Client: The target is a Knr4/Smi1-like domain-containing protein from Eubacteriales.

Target sequence: MFEFLKMKGFSVKDSDVEQAQNELKVVFPEQLKLFWKEIGFGNLSIEPGDVASNWDKFFSPEEVLQLHRREGEFAQYARYLSEGGIEEREAEGDLVFFQINHATYLTISPKENGRIYYYDLPIAESLEEFFRKDLKKYHYFYDLYAEEKKDILNQIKRLKGMDLG

Starting minibinder: SEREKYMRILRDLAYSGMSAESLILLWAIVVERYRREFGPDPDVTRRFEDVIRDVLRDFHGKSEEEIDRLFALVR

Folding the sequences together gives this model.
Amino acid sequence: MFEFLKMKGFSVKDSDVEQAQNELKVVFPEQLKLFWKEIGFGNLSIEPGDVASNWDKFFSPEEVLQLHRREGEFAQYARYLSEGGIEEREAEGDLVFFQINHATYLTISPKENGRIYYYDLPIAESLEEFFRKDLKKYHYFYDLYAEEKKDILNQIKRLKGMDLG
Amino acid sequence: SEREKYMRILRDLAYSGMSAESLILLWAIVVERYRREFGPDPDVTRRFEDVIRDVLRDFHGKSEEEIDRLFALVR
Repeated sequence: MFEFLKMKGFSVKDSDVEQAQNELKVVFPEQLKLFWKEIGFGNLSIEPGDVASNWDKFFSPEEVLQLHRREGEFAQYARYLSEGGIEEREAEGDLVFFQINHATYLTISPKENGRIYYYDLPIAESLEEFFRKDLKKYHYFYDLYAEEKKDILNQIKRLKGMDLG
Repeated sequence: SEREKYMRILRDLAYSGMSAESLILLWAIVVERYRREFGPDPDVTRRFEDVIRDVLRDFHGKSEEEIDRLFALVR
């Protein structure tokens, strides 16, 4: 299914998937399990760039579990999740599976057959659609607000350049 | 919803590696753009501020006192 990505992440064991499902008491969407089997997890490097703007991290089953529980190292990431309205999607049974940057996360909905959300905004009907639609042409949220973000960045540069202190 | 647009923009830009000065300007710009589009909302303004405070604290090592001084520059 995901061969068109022509990439390989860190391997995922079937036992890790089963353990996470058992502990979460959830059945993972089929395409999420398939992605772990065919590709794995880790930084997908969708865009070349620095650490701060170009993360594109696909979480492992254990990381999905730890984020859902707000445990350990992921407790600090969980704070970012609470601020973004992600909790509303989690109340519907969604799982945090993907990270764009330090504070920006996507959810996948088991209840809705693997529909992908950016906070309260559905952005793809499946994981396959998500990757086919957005991977190589657009960074999907930057494209959603890309013009206004660029305009804001330019405004900041003008204000700093004018020494508006 | 449309009212969450500026929170999404703010978070995306704030966590992209901006300087402390740029973060304060970002806050001021986003608050003003929200106000123009949706009207003033003190609760939303505070939510935007909390994001910027978290970034200044977590990634710039600023104390609350230093953060207060930074916000004073744009208030």

Consultant: Every structure and change in binding discussed here is a prediction, not a measurement.

Client: What happens with K to L at position 5 of the binder?

Consultant: Predicted binding is reduced. Leucine still touches the target's Y145 but cannot keep lysine's salt bridge to the target's E148. The binder's Y6 also lets go of E148, and its S1 of the target's D120, so the charge probably helps seat the start of the first helix.

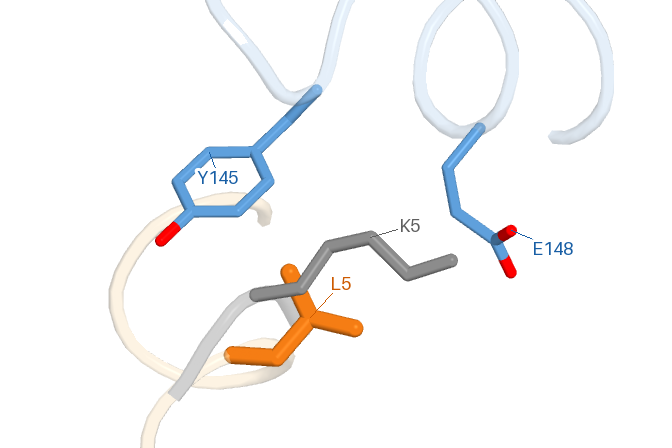
K to L at position 5 beside the target's Y145 and E148, with the old side chain gray, the new one orange and target residues blue. Dashes in these pictures mark polar contacts in a single prediction; the text counts only contacts that most of the models share.

Client: And R to G at position 33, in the second helix?

Consultant: This mutant ranks lower. Arginine pairs with the target's E148 and D151, lies against I152 and hydrogen bonds to Q155. Glycine holds none of these, and the binder's K5 and Y6 lose their bonds to E148 too. This acidic patch appears to want a long, positive side chain.

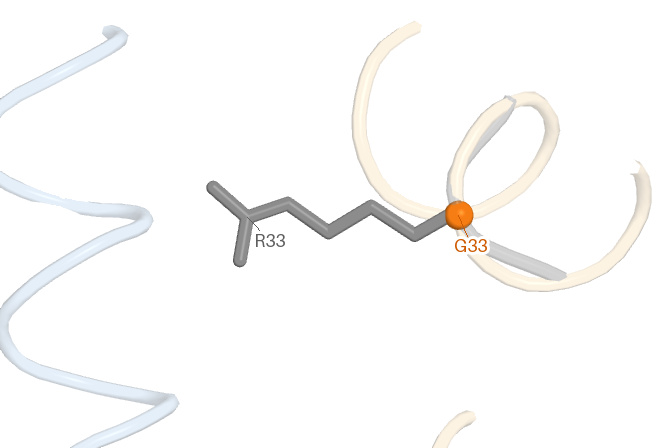
R to G at position 33, with the old binder laid onto the new pose and no target residue near enough to draw.

Client: What about R to V at position 8, I to Y at position 9 and L to K at position 25?

Consultant: The predicted loss is large, and the mutant cannot be placed reliably on the target. Originally, the binder's R8 and I9 flank the target's Y145, while its L25 meets the target's I156, L159 and K160. Bulk at 9 or charge at 25 could be unwelcome, but the three effects cannot be separated.

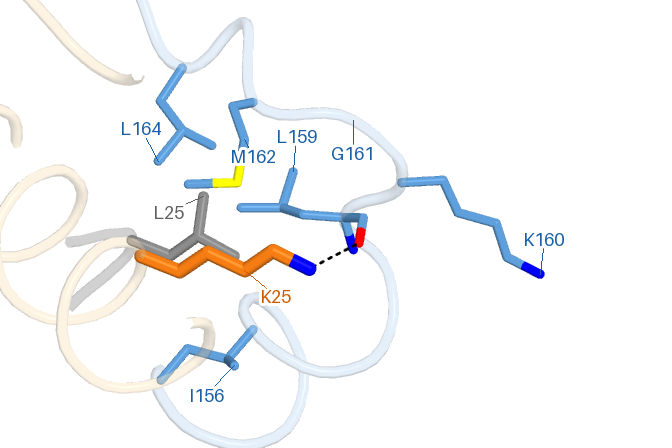
L to K at position 25, near the target's I156, L159 and K160.

Client: Suppose the only replacement is I to W at position 9?

Consultant: It ranks lower, again with an uncertain binding arrangement. Isoleucine sits among Y145, E148 and K149 on a target helix, and I infer that tryptophan is too large for that space.

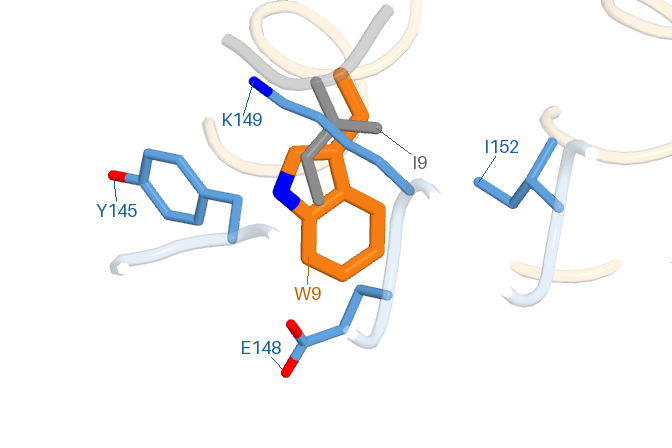
I to W at position 9, with the target's Y145, E148, K149 and I152.

Client: How does R to V at position 8 fare with M to L at position 18 and D to W at position 58?

Consultant: Predicted binding is essentially unchanged. Valine keeps the target's Y118, Y119 and Y145 as neighbors, though the salt bridge to D120 and hydrogen bond to Y145 go. The binder's loop residue 18 only grazes the target either way. Its new W58 trades polar bonds to the target's R79 and Y80 for contact with the target's W55. Effects may cancel, but valine at 8 is tolerable here.

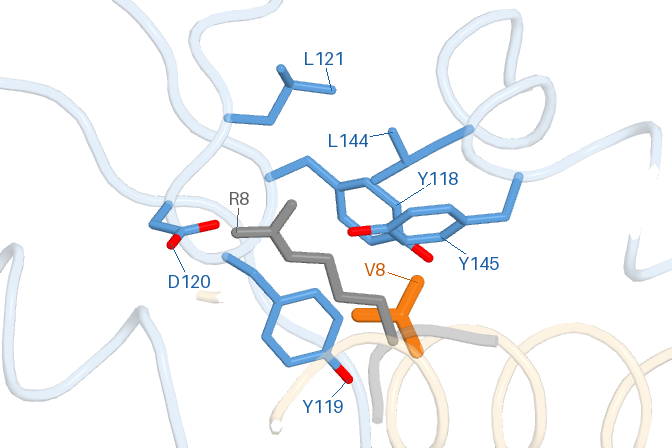
R to V at position 8, among the target's Y118, Y119, D120 and Y145.

Client: What of R to V at position 11, D to E at position 58 and F to W at position 59?

Consultant: The ranking stays about level. Valine retains contact with the target's A103 but gives up arginine's hydrogen bonds and its salt bridge to the target's E83. On the binder's third helix, E58 loses the target's R79 and Y80, W59 moves from the target's H102 to W55, and D54 picks up Y80. That suggests an adaptable region.

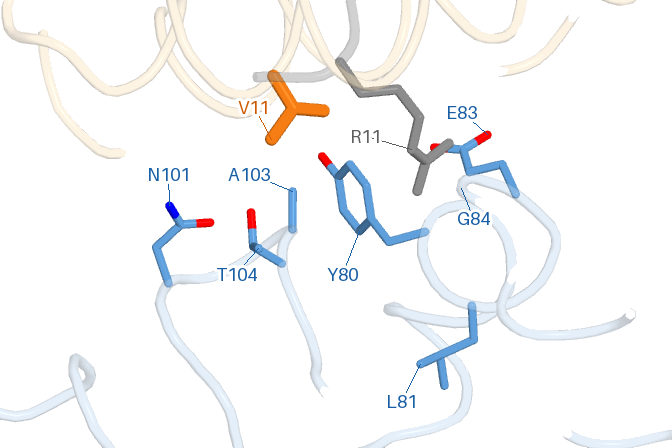
R to V at position 11, near the target's Y80, E83 and A103.

Client: And L to M at position 13?

Consultant: Predicted binding holds steady. Methionine meets the same target residues as leucine, K149, I152 and L153, so a flexible hydrophobic chain of similar size seems to serve equally well.

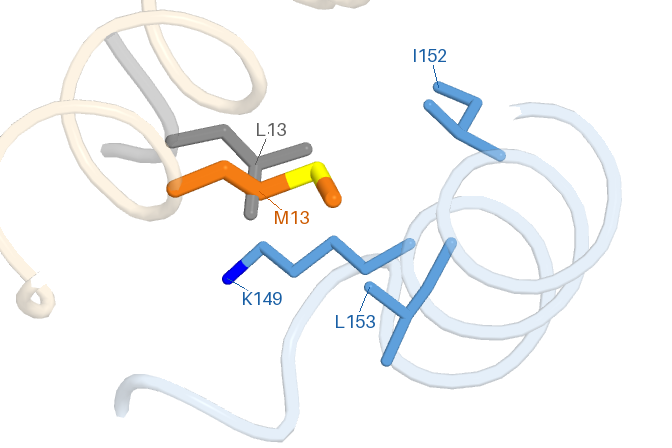
L to M at position 13, against the target's K149, I152 and L153.

Client: What does R to L at position 8 do?

Consultant: It ranks about the same. Leucine rests against the target's Y118, Y119 and Y145, as valine does, without arginine's bridge to D120. Covering those rings probably matters more than the charge.

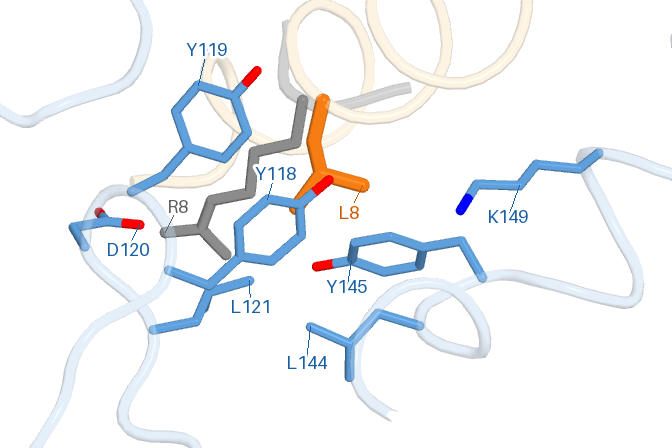
R to L at position 8, with the target's Y118, Y119, D120 and Y145.

Client: How about R to N at position 11?

Consultant: There is no clear predicted gain or loss. Asparagine keeps the contact with the target's A103 and the hydrogen bond to Y119, but drops E83. The binder's D54 again finds the target's Y80, while its D58 releases the target's R79. Arginine's salt bridge looks dispensable.

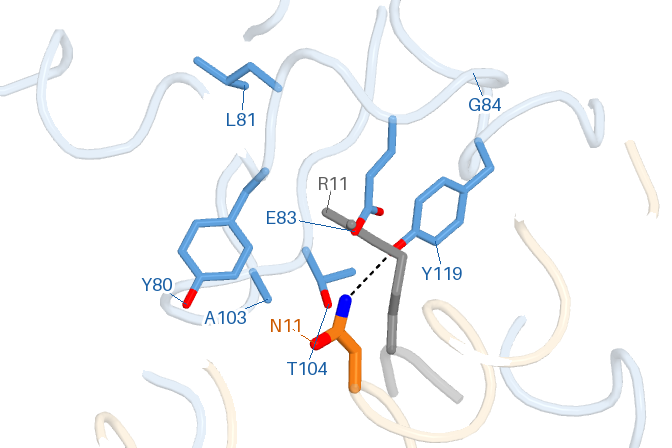
R to N at position 11, near the target's E83, A103 and Y119.

Client: Take L to Y at position 13, Y to M at position 15 and F to H at position 59.

Consultant: Predicted binding is reduced, with no dependable model of the complex. The binder's Y15 and F59 originally both touch the target's H102. Tyrosine may crowd leucine's place beside the target's I152 and L153, but no single replacement can be blamed.

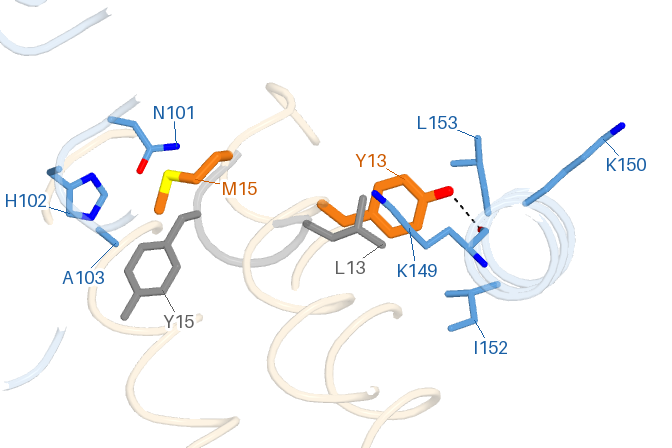
Y to M at position 15 and L to Y at position 13, with the target's H102, A103, K149, I152 and L153.

Client: What about L to G at position 13, G to W at position 17 and S to Q at position 19?

Consultant: This mutant ranks far lower, and where it would sit is unclear. The binder's loop positions 17 and 19 start with little or no target contact. Glycine at 13 removes a hydrophobic anchor, and tryptophan at 17 could strain the loop, though both explanations are conjecture.

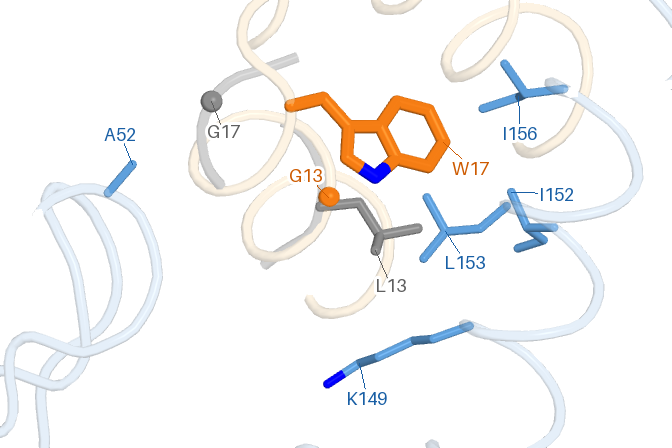
L to G at position 13 and G to W at position 17, laid onto the earlier design's pose near the target's A52, K149, I152, L153 and I156.

Client: And R to I at position 11?

Consultant: Predicted binding is improved, making this the best design so far. Isoleucine gives up arginine's polar bonds but touches the target's Y80 as well as A103, and the binder's V51 also settles against Y80. Neither valine nor asparagine makes that contact, so hydrophobic character with enough reach is the likely advantage.

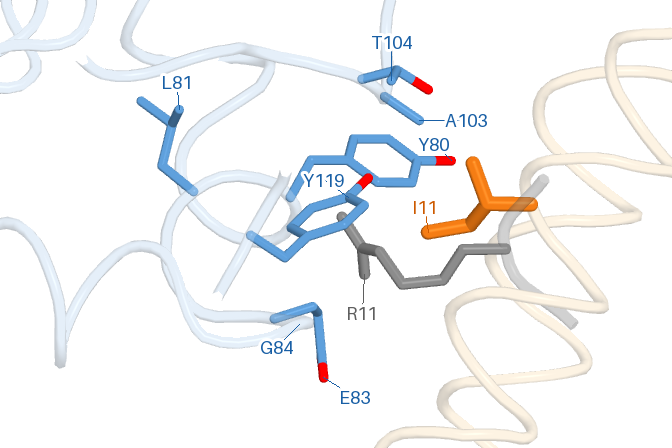
R to I at position 11, beside the target's Y80, E83 and A103.

Client: With I11 kept, what does E to L at position 21 do?

Consultant: It brings a predicted loss. Both side chains lie against the target's K160, and the binder even gains hydrogen bonds elsewhere, so the contacts do not explain it. Perhaps a negative charge simply suits that lysine's surroundings better.

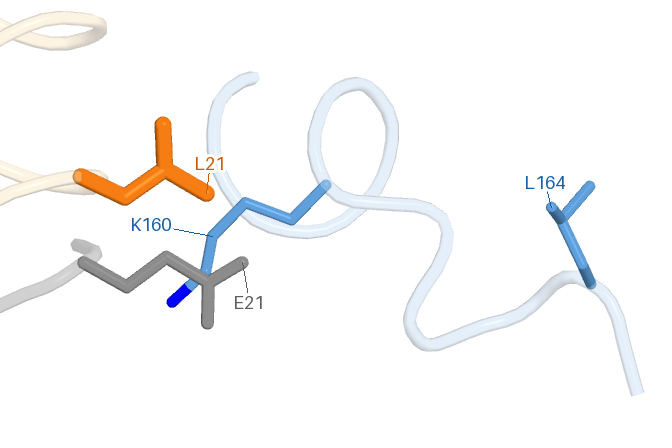
E to L at position 21, near the target's K160 and L164.

Client: What of S to K at position 16, I to H at position 29 and R to W at position 33?

Consultant: The mutant ranks below the best design so far. The new lysine reaches the target's Y142, but histidine keeps only the target's L159, losing isoleucine's contacts with I152, Q155 and I156. Tryptophan covers the target's E148 and I152 without arginine's polar bonds. The result fits a need for charge at 33, without isolating it.

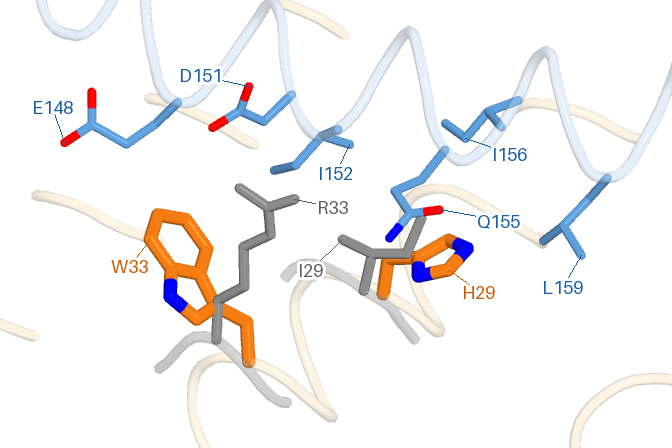
R to W at position 33 and I to H at position 29, along the target's E148, D151, I152, Q155, I156 and L159.

Client: How about E to K at position 4, Y to F at position 15 and I to V at position 29?

Consultant: This one ranks higher and becomes the best design so far. Lysine turns a like-charge encounter with the target's E88 into a salt bridge. Phenylalanine leaves the target's S53 and N101 for Y80, keeping H102 and A103. Valine holds the target's I152 and Q155 but falls short of I156 and L159. The charge reversal is a plausible contributor, though the credit belongs to the set.

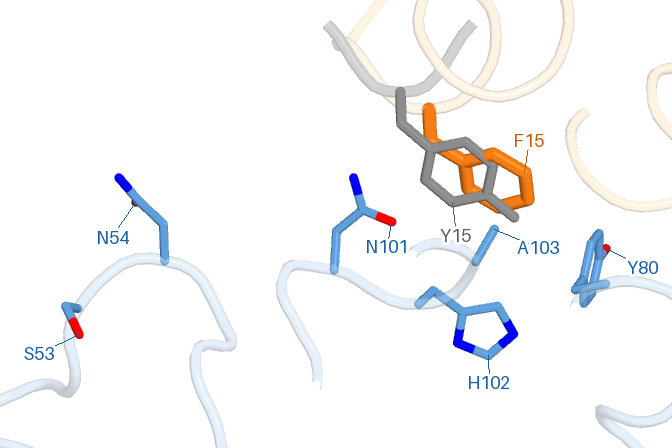
Y to F at position 15, near the target's S53, Y80, N101, H102 and A103.

Client: On that design, what does L to M at position 25 give?

Consultant: A predicted gain, so it is carried forward. Methionine stays with the target's I156 and K160 but loses L159 in this model, while the binder's L13 regains the target's I152. Its flexibility may let the helices settle better, but the contacts give no clear reason.

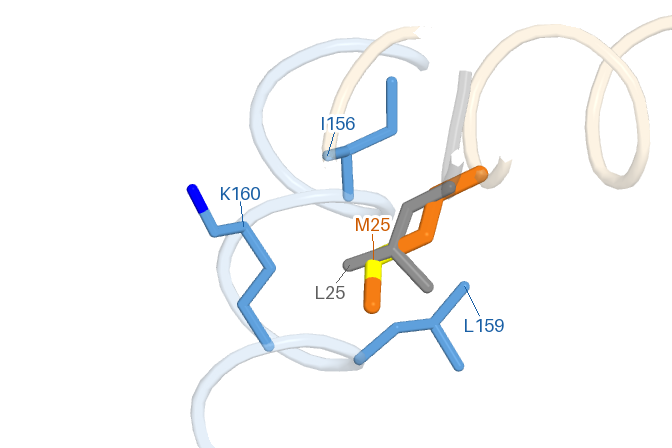
L to M at position 25, with the target's I156, L159 and K160.

Client: And D to E at position 12, F to M at position 15 and S to D at position 22?

Consultant: Predicted binding is improved, and all three are kept. The longer glutamate preserves bonds to the target's Y118 and K149 and reaches T104, leaving Y119 and Y142. Methionine exchanges the target's H102 for Y77 while holding Y80 and A103. Aspartate turns serine's hydrogen bond to the target's K160 into a salt bridge. Their individual shares are unknown, and methionine at 15 also appears in an earlier, lower-ranked mutant.

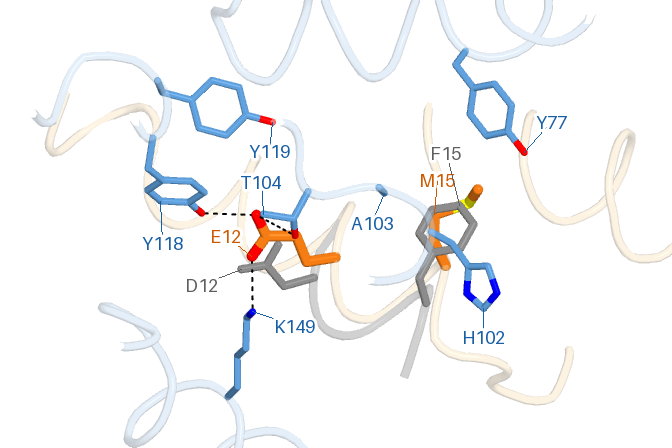
D to E at position 12 and F to M at position 15, with the target's Y77, A103, T104, Y118 and K149.

Client: What about I to F at position 9, S to G at position 16 and V to S at position 51?

Consultant: Predicted binding is sharply reduced. Phenylalanine keeps isoleucine's neighbors and adds the target's I152, yet the binder's K5 and R8 lose the target's Y145, as if pushed away. Position 16 only brushes the target either way, and serine at 51 largely gives up valine's hold on the target's Y80 and E83. Crowding at 9 would fit the other aromatic replacements there, but is not isolated.

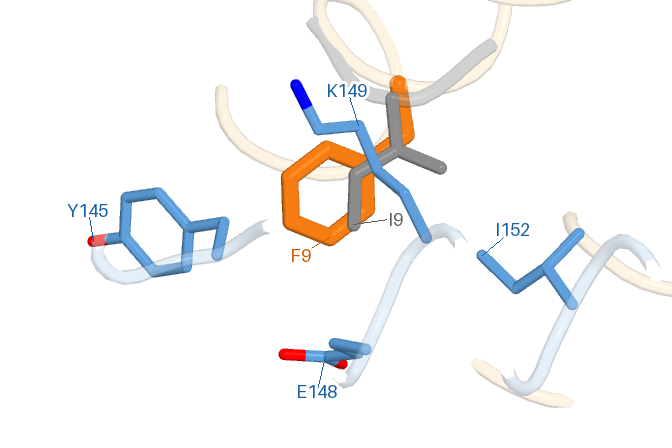
I to F at position 9, among the target's Y145, E148, K149 and I152.

Client: Which design is best overall?

Consultant: The one carrying K4, I11, E12, M15, D22, M25 and V29. It ranks far above the start, and its predicted interface is confident.

Final sequence: SERKKYMRILIELAMSGMSAEDLIMLWAVVVERYRREFGPDPDVTRRFEDVIRDVLRDFHGKSEEEIDRLFALVR

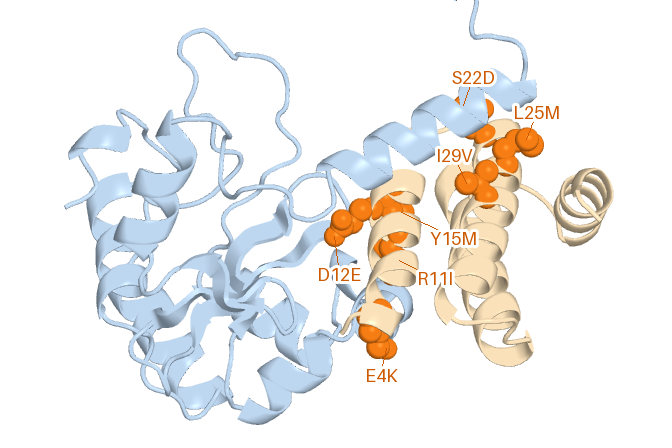
The whole final complex, with the target pale blue, the binder pale orange and side chains that differ from the start as orange spheres.

Client: So what does this target want from a binder?

Consultant: The predictions favor medium-sized, nonaromatic hydrophobic side chains at binder positions 9, 13, 25 and 29, along the target helix running from Y145 to K160. Around the target's Y80, they favor isoleucine at 11, accompanied by methionine at 15 and valine at 51.

They also favor positive residues at binder positions 5 and 33, facing the target's E148, and acidic ones at 21 and, less certainly, 12 and 22, near the target's K160 and K149. Position 8 accepts arginine or an aliphatic chain against the target's tyrosines. The main things to avoid are aromatic bulk at 9 and removing the charge at 5, 21 or 33. Evidence from combined replacements also cautions against glycine or tyrosine at 13 and polar residues at 25, 29 or 51.